# Reading a nanobody interface, one mutant at a time

A lysine projects from a helix near the end of the target, just ahead of a cluster of aromatic side chains. The target is the rice protein Os11g0668650 (*Oryza sativa* subsp. *japonica*), possibly just one domain of it, and the binder is a nanobody.

Target sequence: MASDDYRLQFTSNLESPLFTGCQIKLEVRMINSDGNVIKSGPLSSAKIELLVLRDDFACDVVGNCTTEQLDEKEVKTRDGHISVLKGVVARRLVEGTCSFPGIQFREGSLRRTFTIAARVNRNEATGGHRVQEAFMGPVVVQTNRNKRKFFEKFYDY

Starting nanobody: QVQLQESGGGLVQPGGSLTLSCAASGYTSSIYIMGWFRQAPGKENEGVAAISLRRGSTTYADSVKGRFTISRDNAKDTVYLRMNSLKPEDTAIYYCASDVVDKELGIIRDYWGQGTQVTVSS

Co-folded model of the target and the binder:
Amino acid sequence: MASDDYRLQFTSNLESPLFTGCQIKLEVRMINSDGNVIKSGPLSSAKIELLVLRDDFACDVVGNCTTEQLDEKEVKTRDGHISVLKGVVARRLVEGTCSFPGIQFREGSLRRTFTIAARVNRNEATGGHRVQEAFMGPVVVQTNRNKRKFFEKFYDY
Amino acid sequence: QVQLQESGGGLVQPGGSLTLSCAASGYTSSIYIMGWFRQAPGKENEGVAAISLRRGSTTYADSVKGRFTISRDNAKDTVYLRMNSLKPEDTAIYYCASDVVDKELGIIRDYWGQGTQVTVSS
């Protein structure tokens, strides 16, 4: 029925710029259509995963994302099997909320921005409910400040 | 991934010379820049010398110009820092550093070596 709208929400924004290797803490909650955190039912303990998106995605498709659309726009590393985020990037909600402590970026955004997204893990049973993803950003992620300043004149974008 | 390994540090008298080397391994074809940084006790990390692996251009900190030369081996992923006329104030841990820029993926990652100690003392 139309009354079963759900969405994820980050509880705070991060201050930009961020730096590679610095730990950040993210918190996500599951919200019903009334704006309340759900405390019971299968979605209140759903597995949530984080991903990082390129800046050419988040402006155009918020709210109507397929799993494949998000996967297409995920920032990739060269070897393709390592996430841009270091740390535990998938966790179960506890009474509709979970924290991701100790998350770090492995890569800088190369004078562009990243968007952090949270989604229900694709293997999770949602009972046919659509859960709208959460987005945080845009953020700039920079490498070491002293190295960046000393090397900056050599960068050729 | 890229790994950087320094060698060539040691104890030397004022006015002496040392040559440091930094060997890169792993996905080294994506390395654009290599350079040297140093950290003396109680001081911030500072850039010493850098070389573009694409263009061959170099930069030096003012405090080492004319005394230090950065160079590369064209056939290898190795850079050298030749240090002449060493002074006590050159005493520091010297770190090799690199940035890997991937324009296709829109990312940059920084790499650091473990460091090698240079001590200039009589």
């Amino acid at each position: 029925m139309a009354s079963d709208d759900y969405r994820l929400q980050f509880t705070s924004n991060l201050e930009s710029p961020l730096f590679t290797g610095c730990q950040i803490k993210l918190e996500v909650r599951m919200i019903n259509s009334d704006g309340n955190v759900i405390k019971s039912g299968p979605l209140s303990s759903a597995k949530i995963e984080l991903l990082v998106l390129r800046d050419d995605f988040a402006c155009d498709v918020v709210g109507n994302c397929t799993t494949e659309q998000l996967d297409e726009k995920e920032v990739k590393t060269r070897d393709g099997h390592i996430s841009v985020l270091k740390g535990v990037v998938a966790r179960r909600l506890v009474e509709g909320t979970c924290s991701f402590p100790g998350i770090q970026f492995r890569e800088g955004s190369l004078r562009r921005t990243f968007t952090i997204a949270a989604r229900v893990n694709r293997n999770e049973a949602t009972g046919g409910h659509r859960v709208q993803e959460a987005f945080m950003g845009p953020v700039v992620v920079q490498t070491n400040r002293n190295k960046r300043k000393f090397f900056e004149k050599f960068y050729d974008y | 991934q890229v790994q950087l390994q320094e060698s060539g540090g040691g104890l030397v008298q004022p006015g002496g010379s040392l040559t440091l080397s930094c060997a890169a391994s792993g996905y080294t074809s994506s390395i654009y820049i290599m350079g040297w940084f140093r950290q003396a006790p109680g001081k911030e990390n500072e850039g010493v010398a850098a070389i573009s692996l694409r263009r061959g251009s170099t930069t030096y900190a003012d405090s080492v110009k004319g005394r230090f030369t950065i160079s590369r081996d064209n056939a290898k992923d190795t850079v050298y820092l030749r240090m002449n006329s060493l002074k006590p104030e050159d005493t520091a841990i010297y770190y090799c550093a690199s940035d890997v820029v991937d324009k296709e993926l829109g990312i940059i990652r920084d790499y650091w070596g473990q460091g090698t100690q240079v001590t200039v003392s009589s």

Residues are numbered sequentially along each chain, not by an antibody scheme. Every structure and binding outcome here is computed, not measured.

That lysine is Lys147, and its aromatic neighbors are Phe150, Phe151, Phe154 and Tyr155. The nanobody covers them with CDR1, CDR2 and part of its framework, while CDR3 runs past the lysine to target loops carrying Arg78, Glu107 and Arg111. Each mutant is made from, and compared with, the baseline, meaning the best design so far.

## 1. D99W

Asp99, in the binder's CDR3, forms a salt bridge with target Lys147, hydrogen-bonds to Tyr155 and touches Phe151. As long as D99W is included, the binder is predicted to underperform the baseline.

No reliable binding pose emerges. Tryptophan cannot pair with the lysine's charge and is probably too bulky here, so Asp99 stays.

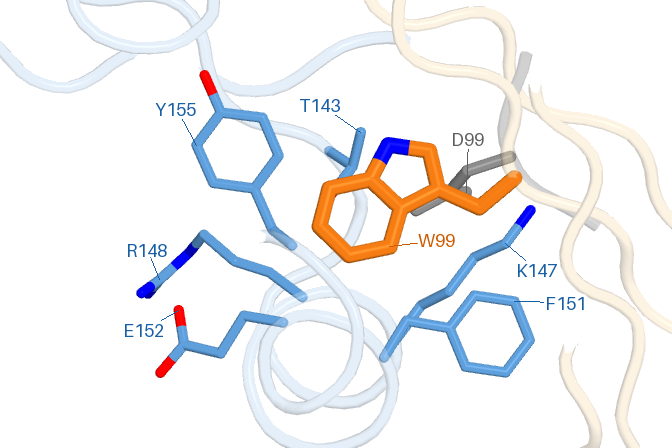
D99W near target Lys147, Phe151 and Tyr155, with the old side chain gray, the new one orange and target residues blue. Here and below, any dashes link polar atoms that lie close in one sampled model; some don't hold up in repeat predictions, and the text doesn't count them.

## 2. K103E

Lys103, also in CDR3, rests against target Tyr157. The predicted affinity with K103E is improved.

Glu103 forms a salt bridge with target Arg111, and the new charge pair plausibly helps. Elsewhere, binder Ala97 reaches Lys147, while Val101, Tyr111 and Trp112 give up some contacts. K103E joins the baseline.

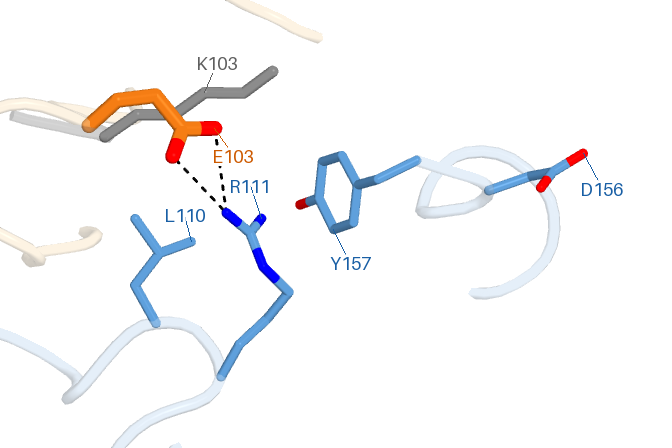
K103E with target Arg111 and Tyr157.

## 3. G35F + D110T

Binder Gly35, in CDR1, only grazes target Phe151. Asp110, in CDR3, lies against target Thr143 and forms another salt bridge to Lys147. After G35F + D110T, the model suggests that the binder holds far more loosely.

The complex cannot be placed with confidence. Phenylalanine may crowd a space that had no side chain, and threonine removes a charge, but this pair cannot separate the two effects. Both are dropped.

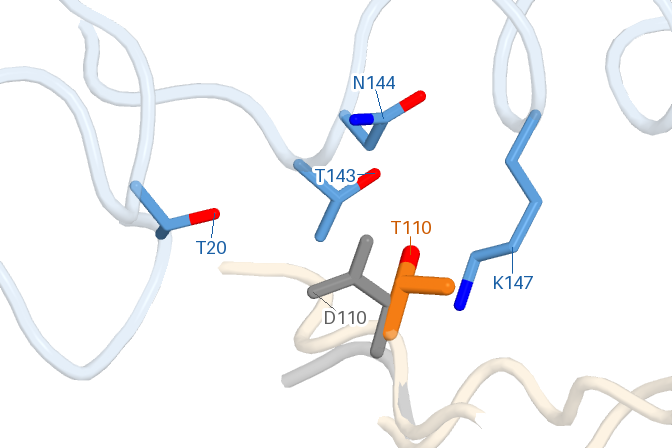
D110T, overlaid on the earlier design's pose, with target Thr20, Thr143, Asn144 and Lys147.

## 4. D110N

This substitution changes only binder Asp110, the partner of target Thr143 and Lys147. Against the baseline, D110N is predicted to lose by a wide margin.

Again there is no dependable pose. Asparagine is nearly the same size and shape as aspartate but neutral, which points to the negative charge as what matters. That could also account for the previous mutant, and Asp110 stays.

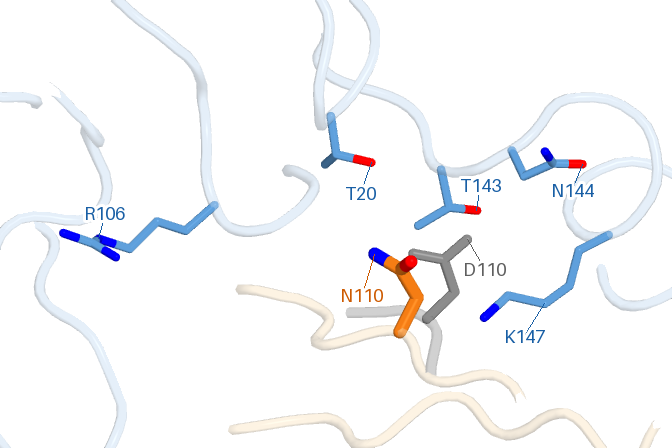
D110N with target Thr20, Thr143, Asn144 and Lys147.

## 5. Y27D + I107H

Binder Tyr27, in CDR1, has no lasting contact with the target, while Ile107, in CDR3, leans on target Glu107. Modelling Y27D + I107H suggests poorer binding.

The pose is uncertain. Histidine may be too polar to replace isoleucine, or losing Tyr27 may unsettle CDR1. Neither substitution can be singled out, and neither is kept.

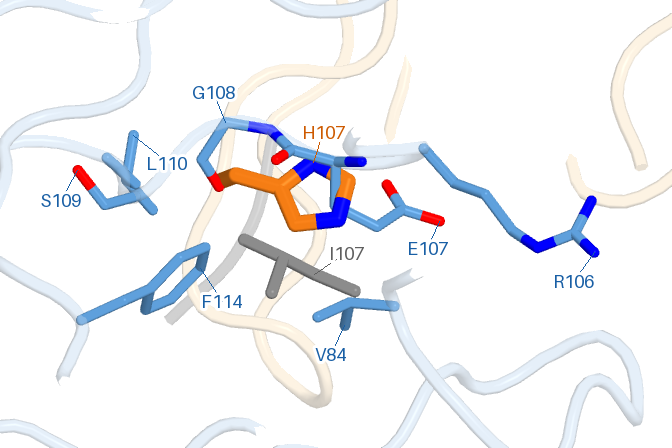
I107H, overlaid on the earlier design's pose, with target Val84, Glu107 and Phe114.

## 6. D102R

Asp102, in the binder's CDR3, forms a salt bridge with target Arg78. With D102R included, the binder is expected to fall far short of the baseline.

No convincing complex forms in the model. The likely reason is that an attractive pair becomes two positive charges facing each other. Asp102 stays.

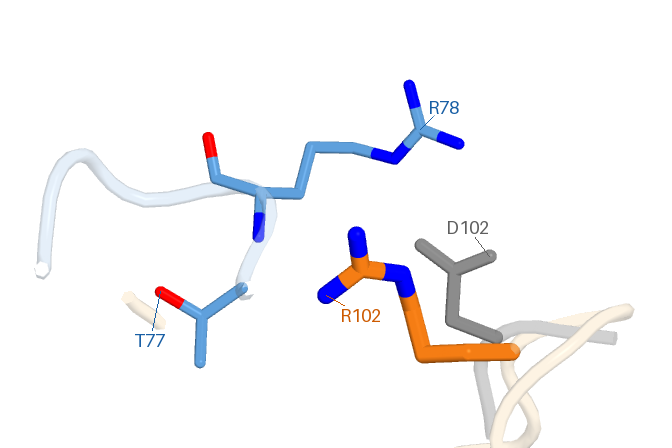
D102R, overlaid on the earlier design's pose, with target Thr77 and Arg78.

## 7. R109F

Arg109, in the binder's CDR3, lies along target Glu107 and pairs with its charge. The predicted affinity with R109F is compromised.

There is no trustworthy pose to inspect. Phenylalanine offers the glutamate no polar group, which may contribute, though this does not show that a positive charge is required. The baseline stands.

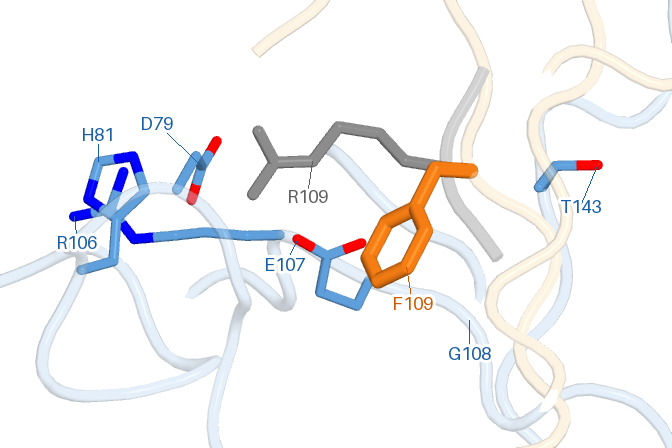
R109F, overlaid on the earlier design's pose, with target Arg106 and Glu107.

## 8. I33V + E103K

Binder Ile33, in CDR1, touches target Phe151, Phe154 and Tyr155. Glu103 pairs with target Arg111, and here reverts to lysine. After I33V + E103K, the binder is predicted to bind about as before.

The shorter Val33 keeps both phenylalanines but loses Tyr155. Lys103 trades the salt bridge for a hydrogen bond to the backbone of target Asp156. Elsewhere, binder Glu104 loses a salt bridge to Arg78, while Tyr111 regains its backbone bond to Lys147.

Gains and losses may cancel, and the Arg111 pairing appears dispensable in this setting. The baseline keeps Ile33 and Glu103.

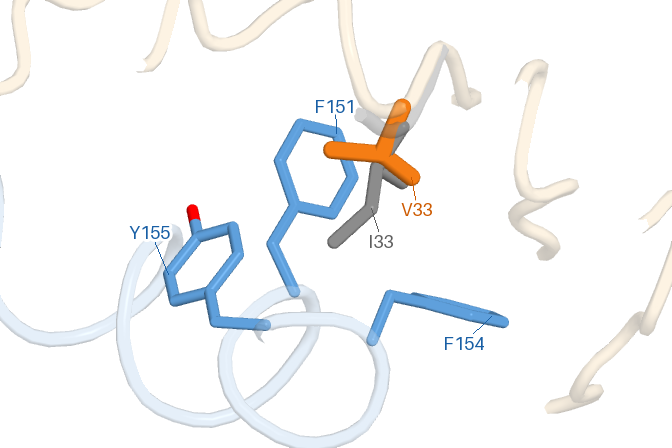
I33V with target Phe151, Phe154 and Tyr155.

## 9. L105P

Leu105, in the binder's CDR3, nestles against the target loop formed by Lys76, Thr77 and Arg78. Against the baseline, L105P likely loses on predicted binding.

The model settles on no clear pose. Proline has less reach, restricts the backbone and lacks an amide hydrogen, any of which could spoil the fit between the loops. Leu105 stays.

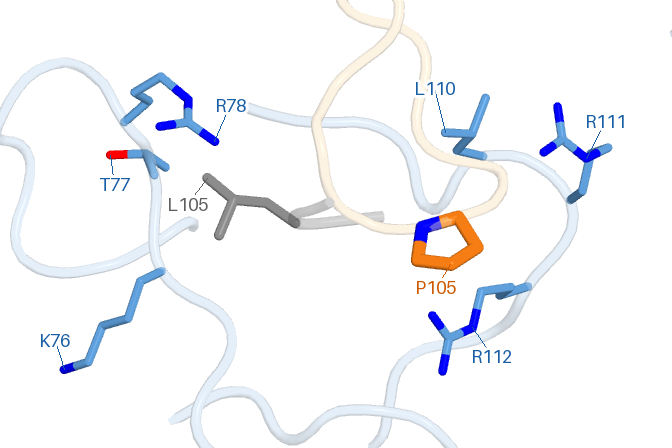
L105P, overlaid on the earlier design's pose, with target Lys76, Thr77 and Arg78.

## 10. S98L

Ser98, at the base of the binder's CDR3, hydrogen-bonds to target Lys147 through its backbone. The calculation for S98L suggests essentially unchanged binding.

Leu98 makes the same bond and adds nothing new. A backbone contact can survive a change of side chain, which probably explains the tolerance. With no clear gain, Ser98 stays.

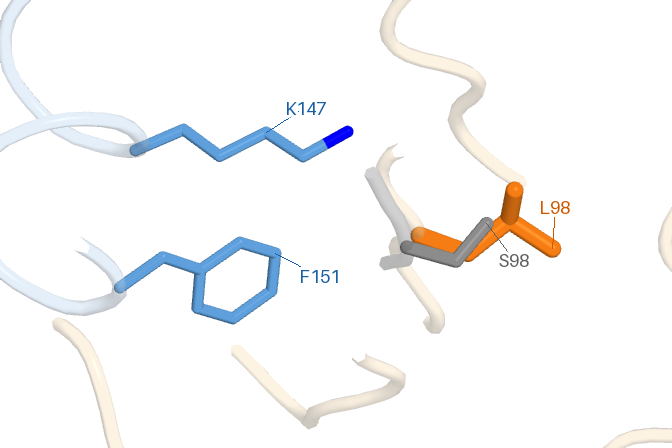
S98L with target Lys147 and Phe151.

## 11. I108G

Binder Ile108, in CDR3, forms a backbone-to-backbone hydrogen bond with target Gly108 and fits among Leu110, Thr143 and Tyr155. As long as I108G is included, the binder is predicted to trail the baseline badly.

No credible pose remains. Glycine could still make the backbone bond, so the likelier causes are the lost hydrophobic bulk and a floppier loop. Ile108 stays.

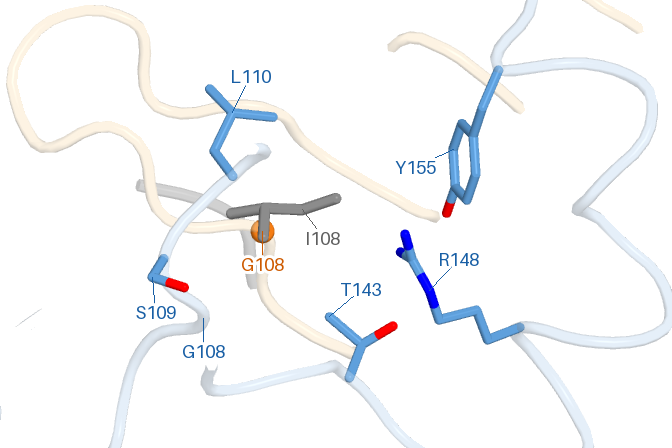
I108G, overlaid on the earlier design's pose, with target Gly108, Leu110, Thr143 and Tyr155.

## 12. S52Q + S57Y

Both serines sit in the binder's CDR2, where Ser52 touches target Phe154 and Ser57 just brushes it. For S52Q + S57Y, predicted affinity is improved.

Gln52 and Tyr57 both lie against Phe154, and binder Tyr32 gains a hydrogen bond to its backbone. The larger side chains probably cover the ring more fully, although the credit cannot be divided between them. Both enter the baseline.

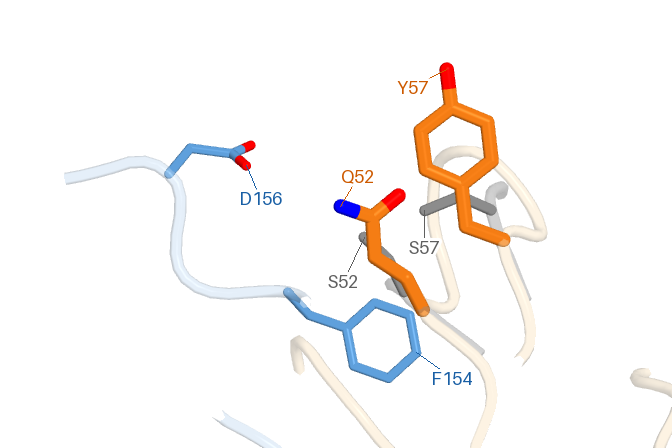
S52Q + S57Y with target Phe154 and Asp156.

## 13. R109P

Binder Arg109 still rests on target Glu107 and forms a salt bridge with it. After R109P, the binder is expected to bind much more weakly.

The pose becomes unreliable. Besides removing the long side chain, proline may distort the backbone beside binder Ile108 and Asp110, both already shown to be sensitive. The baseline is unchanged.

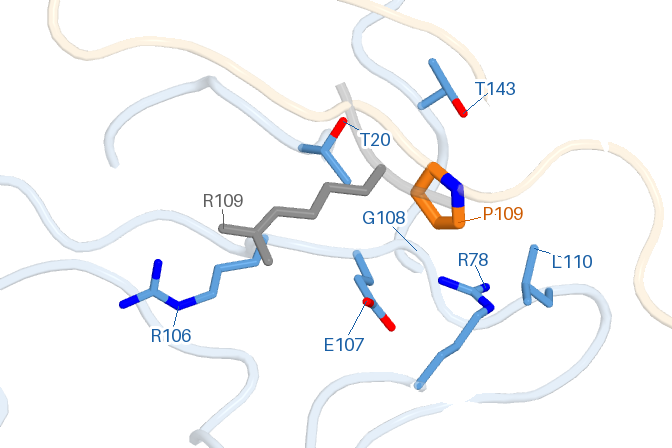
R109P with target Arg106, Glu107 and Gly108.

## 14. R109I

The same CDR3 arginine, the partner of target Glu107, now becomes isoleucine. Against the baseline, R109I is predicted to lose heavily.

No firm pose results. Isoleucine is nonpolar and branches next to the backbone, so it may neither suit the loop's shape nor extend along the glutamate. It is not kept.

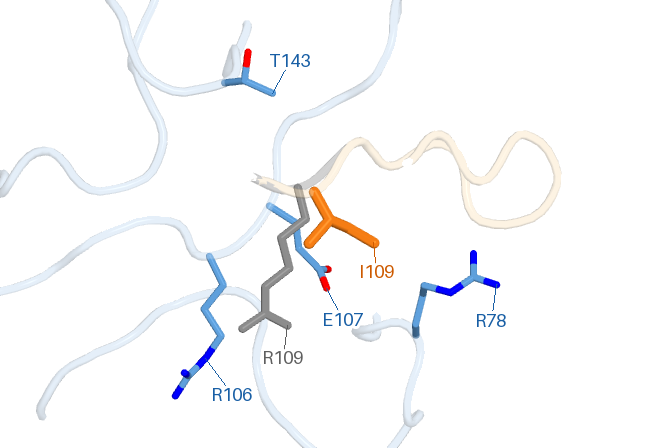
R109I with target Arg106, Glu107 and Thr143.

## 15. I107L + R109Y

Binder Ile107 and Arg109 both touch target Glu107, the arginine through a salt bridge as well. Modelling I107L + R109Y suggests better binding.

Leu107 reaches target Thr77 and Phe114 in addition to Glu107. Tyr109 lies on Glu107 with no salt bridge, so that charge pair is not essential. The backbones of binder Leu105 and Gly106 gain hydrogen bonds to target Arg54, while Asp110 loses some packing against Lys147.

Leucine may seat the loop better, and tyrosine's hydroxyl may suit these polar surroundings better than phenylalanine's bare ring. Neither substitution is tested alone, and they join the baseline together.

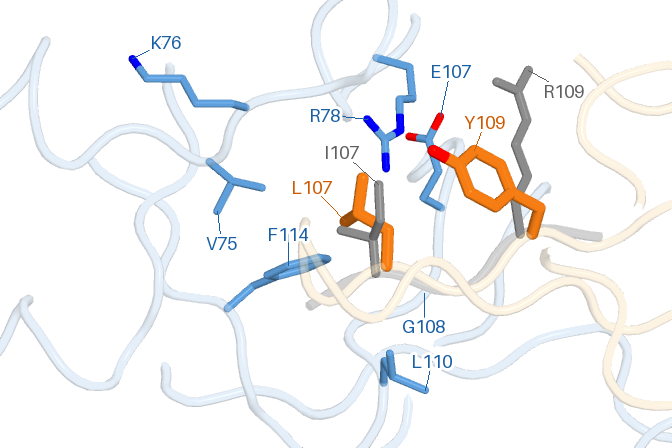
I107L + R109Y with target Val75, Glu107 and Phe114.

## 16. I33M

In the current baseline, Ile33 of CDR1 contacts target Phe151 and Phe154. With I33M included, the binder is predicted to underperform the baseline.

Met33 keeps both contacts and adds Tyr155, but other binder residues lose ground. Gln52 leaves Phe154, Asp99 leaves Phe151, and Thr59 loses a hydrogen bond to target Lys153. The longer side chain may displace its neighbors, whereas compact isoleucine or valine fits among them. Ile33 stays.

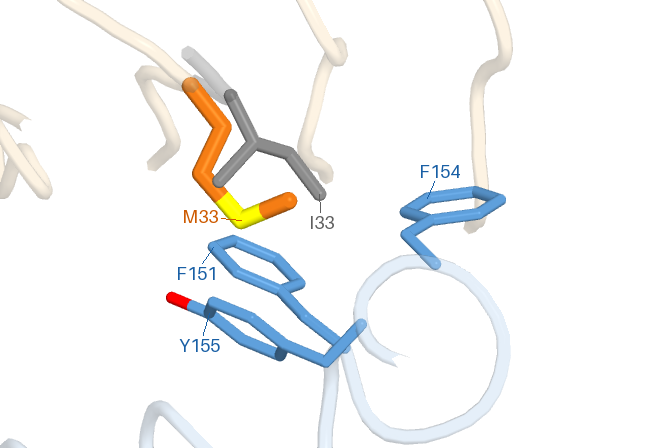
I33M with target Phe151, Phe154 and Tyr155.

## 17. R54A

The binder's own Arg54, in CDR2, makes no persistent contact with the target. With R54A, the computed affinity is improved.

Ala54 makes none either. Binder Thr58 gains a backbone hydrogen bond to target Lys153 as Thr59 loses its bond there, and Ile108 gains contact with Tyr155. These shifts do not clearly explain the result, so the effect is presumably indirect. R54A joins the baseline.

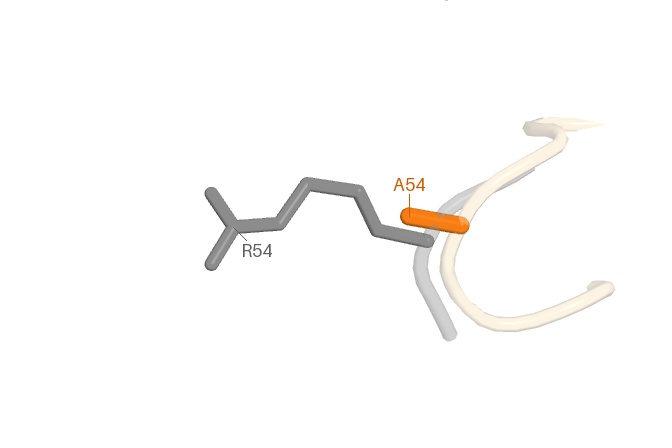
R54A, with no target residue close enough to draw.

## 18. L107M

Binder Leu107, in CDR3, sits against target Thr77, Glu107 and Phe114. After L107M, the binder is predicted to bind far more loosely.

Met107 keeps Glu107 and Phe114 but exchanges Thr77 for Val75, and binder Leu105 also loses Thr77. A flexible, unbranched chain may brace the loop less well, though these modest changes do not fully explain so large a drop. Leu107 stays.

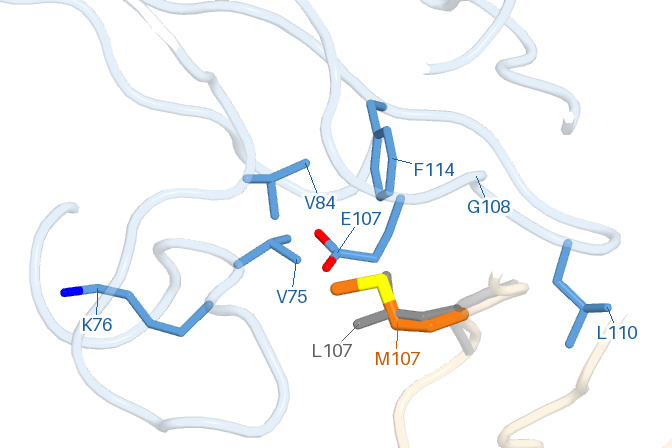
L107M with target Val75, Glu107 and Phe114.

## The resulting design

The best design overall comes from mutant 17 and carries S52Q + R54A + S57Y + K103E + I107L + R109Y. It has a confidently modelled interface and is predicted to bind far better than the starting nanobody.

Final sequence: QVQLQESGGGLVQPGGSLTLSCAASGYTSSIYIMGWFRQAPGKENEGVAAIQLARGYTTYADSVKGRFTISRDNAKDTVYLRMNSLKPEDTAIYYCASDVVDEELGLIYDYWGQGTQVTVSS

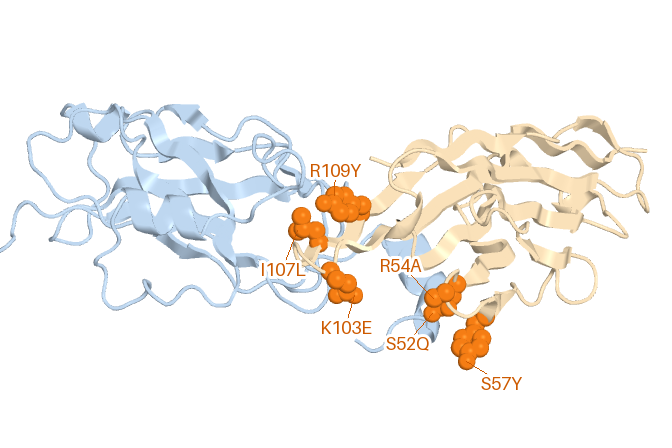
The final complex, with the target pale blue, the binder pale orange and the side chains that differ from the start as orange spheres.

## What this target wants

The predictions favor acidic side chains facing the target's positive charges: binder Asp99 and Asp110 at Lys147, and Asp102 at Arg78. Glu103 opposite Arg111 appears helpful but more negotiable.

Over the aromatic helix, they favor a compact, branched residue at binder position 33, with Gln52 and Tyr57 together covering target Phe154. Binder Phe37, Ala50 and Thr59 also cover this surface, though they are untested. Against the target's loops, the preference is for branched hydrophobic residues, namely binder Leu105, Leu107 and Ile108, with Tyr109 accompanying Leu107. Position 98 tolerates leucine, and alanine is favored over arginine at 54 for unclear reasons.

The predictions argue against removing the negative charge at 99, 102 or 110, and against proline at 105 or 109, glycine at 108, and isoleucine or phenylalanine alone at 109. They also disfavor methionine at 33 or 107, where a side chain that reaches a new target residue comes with lost contacts for its neighbors.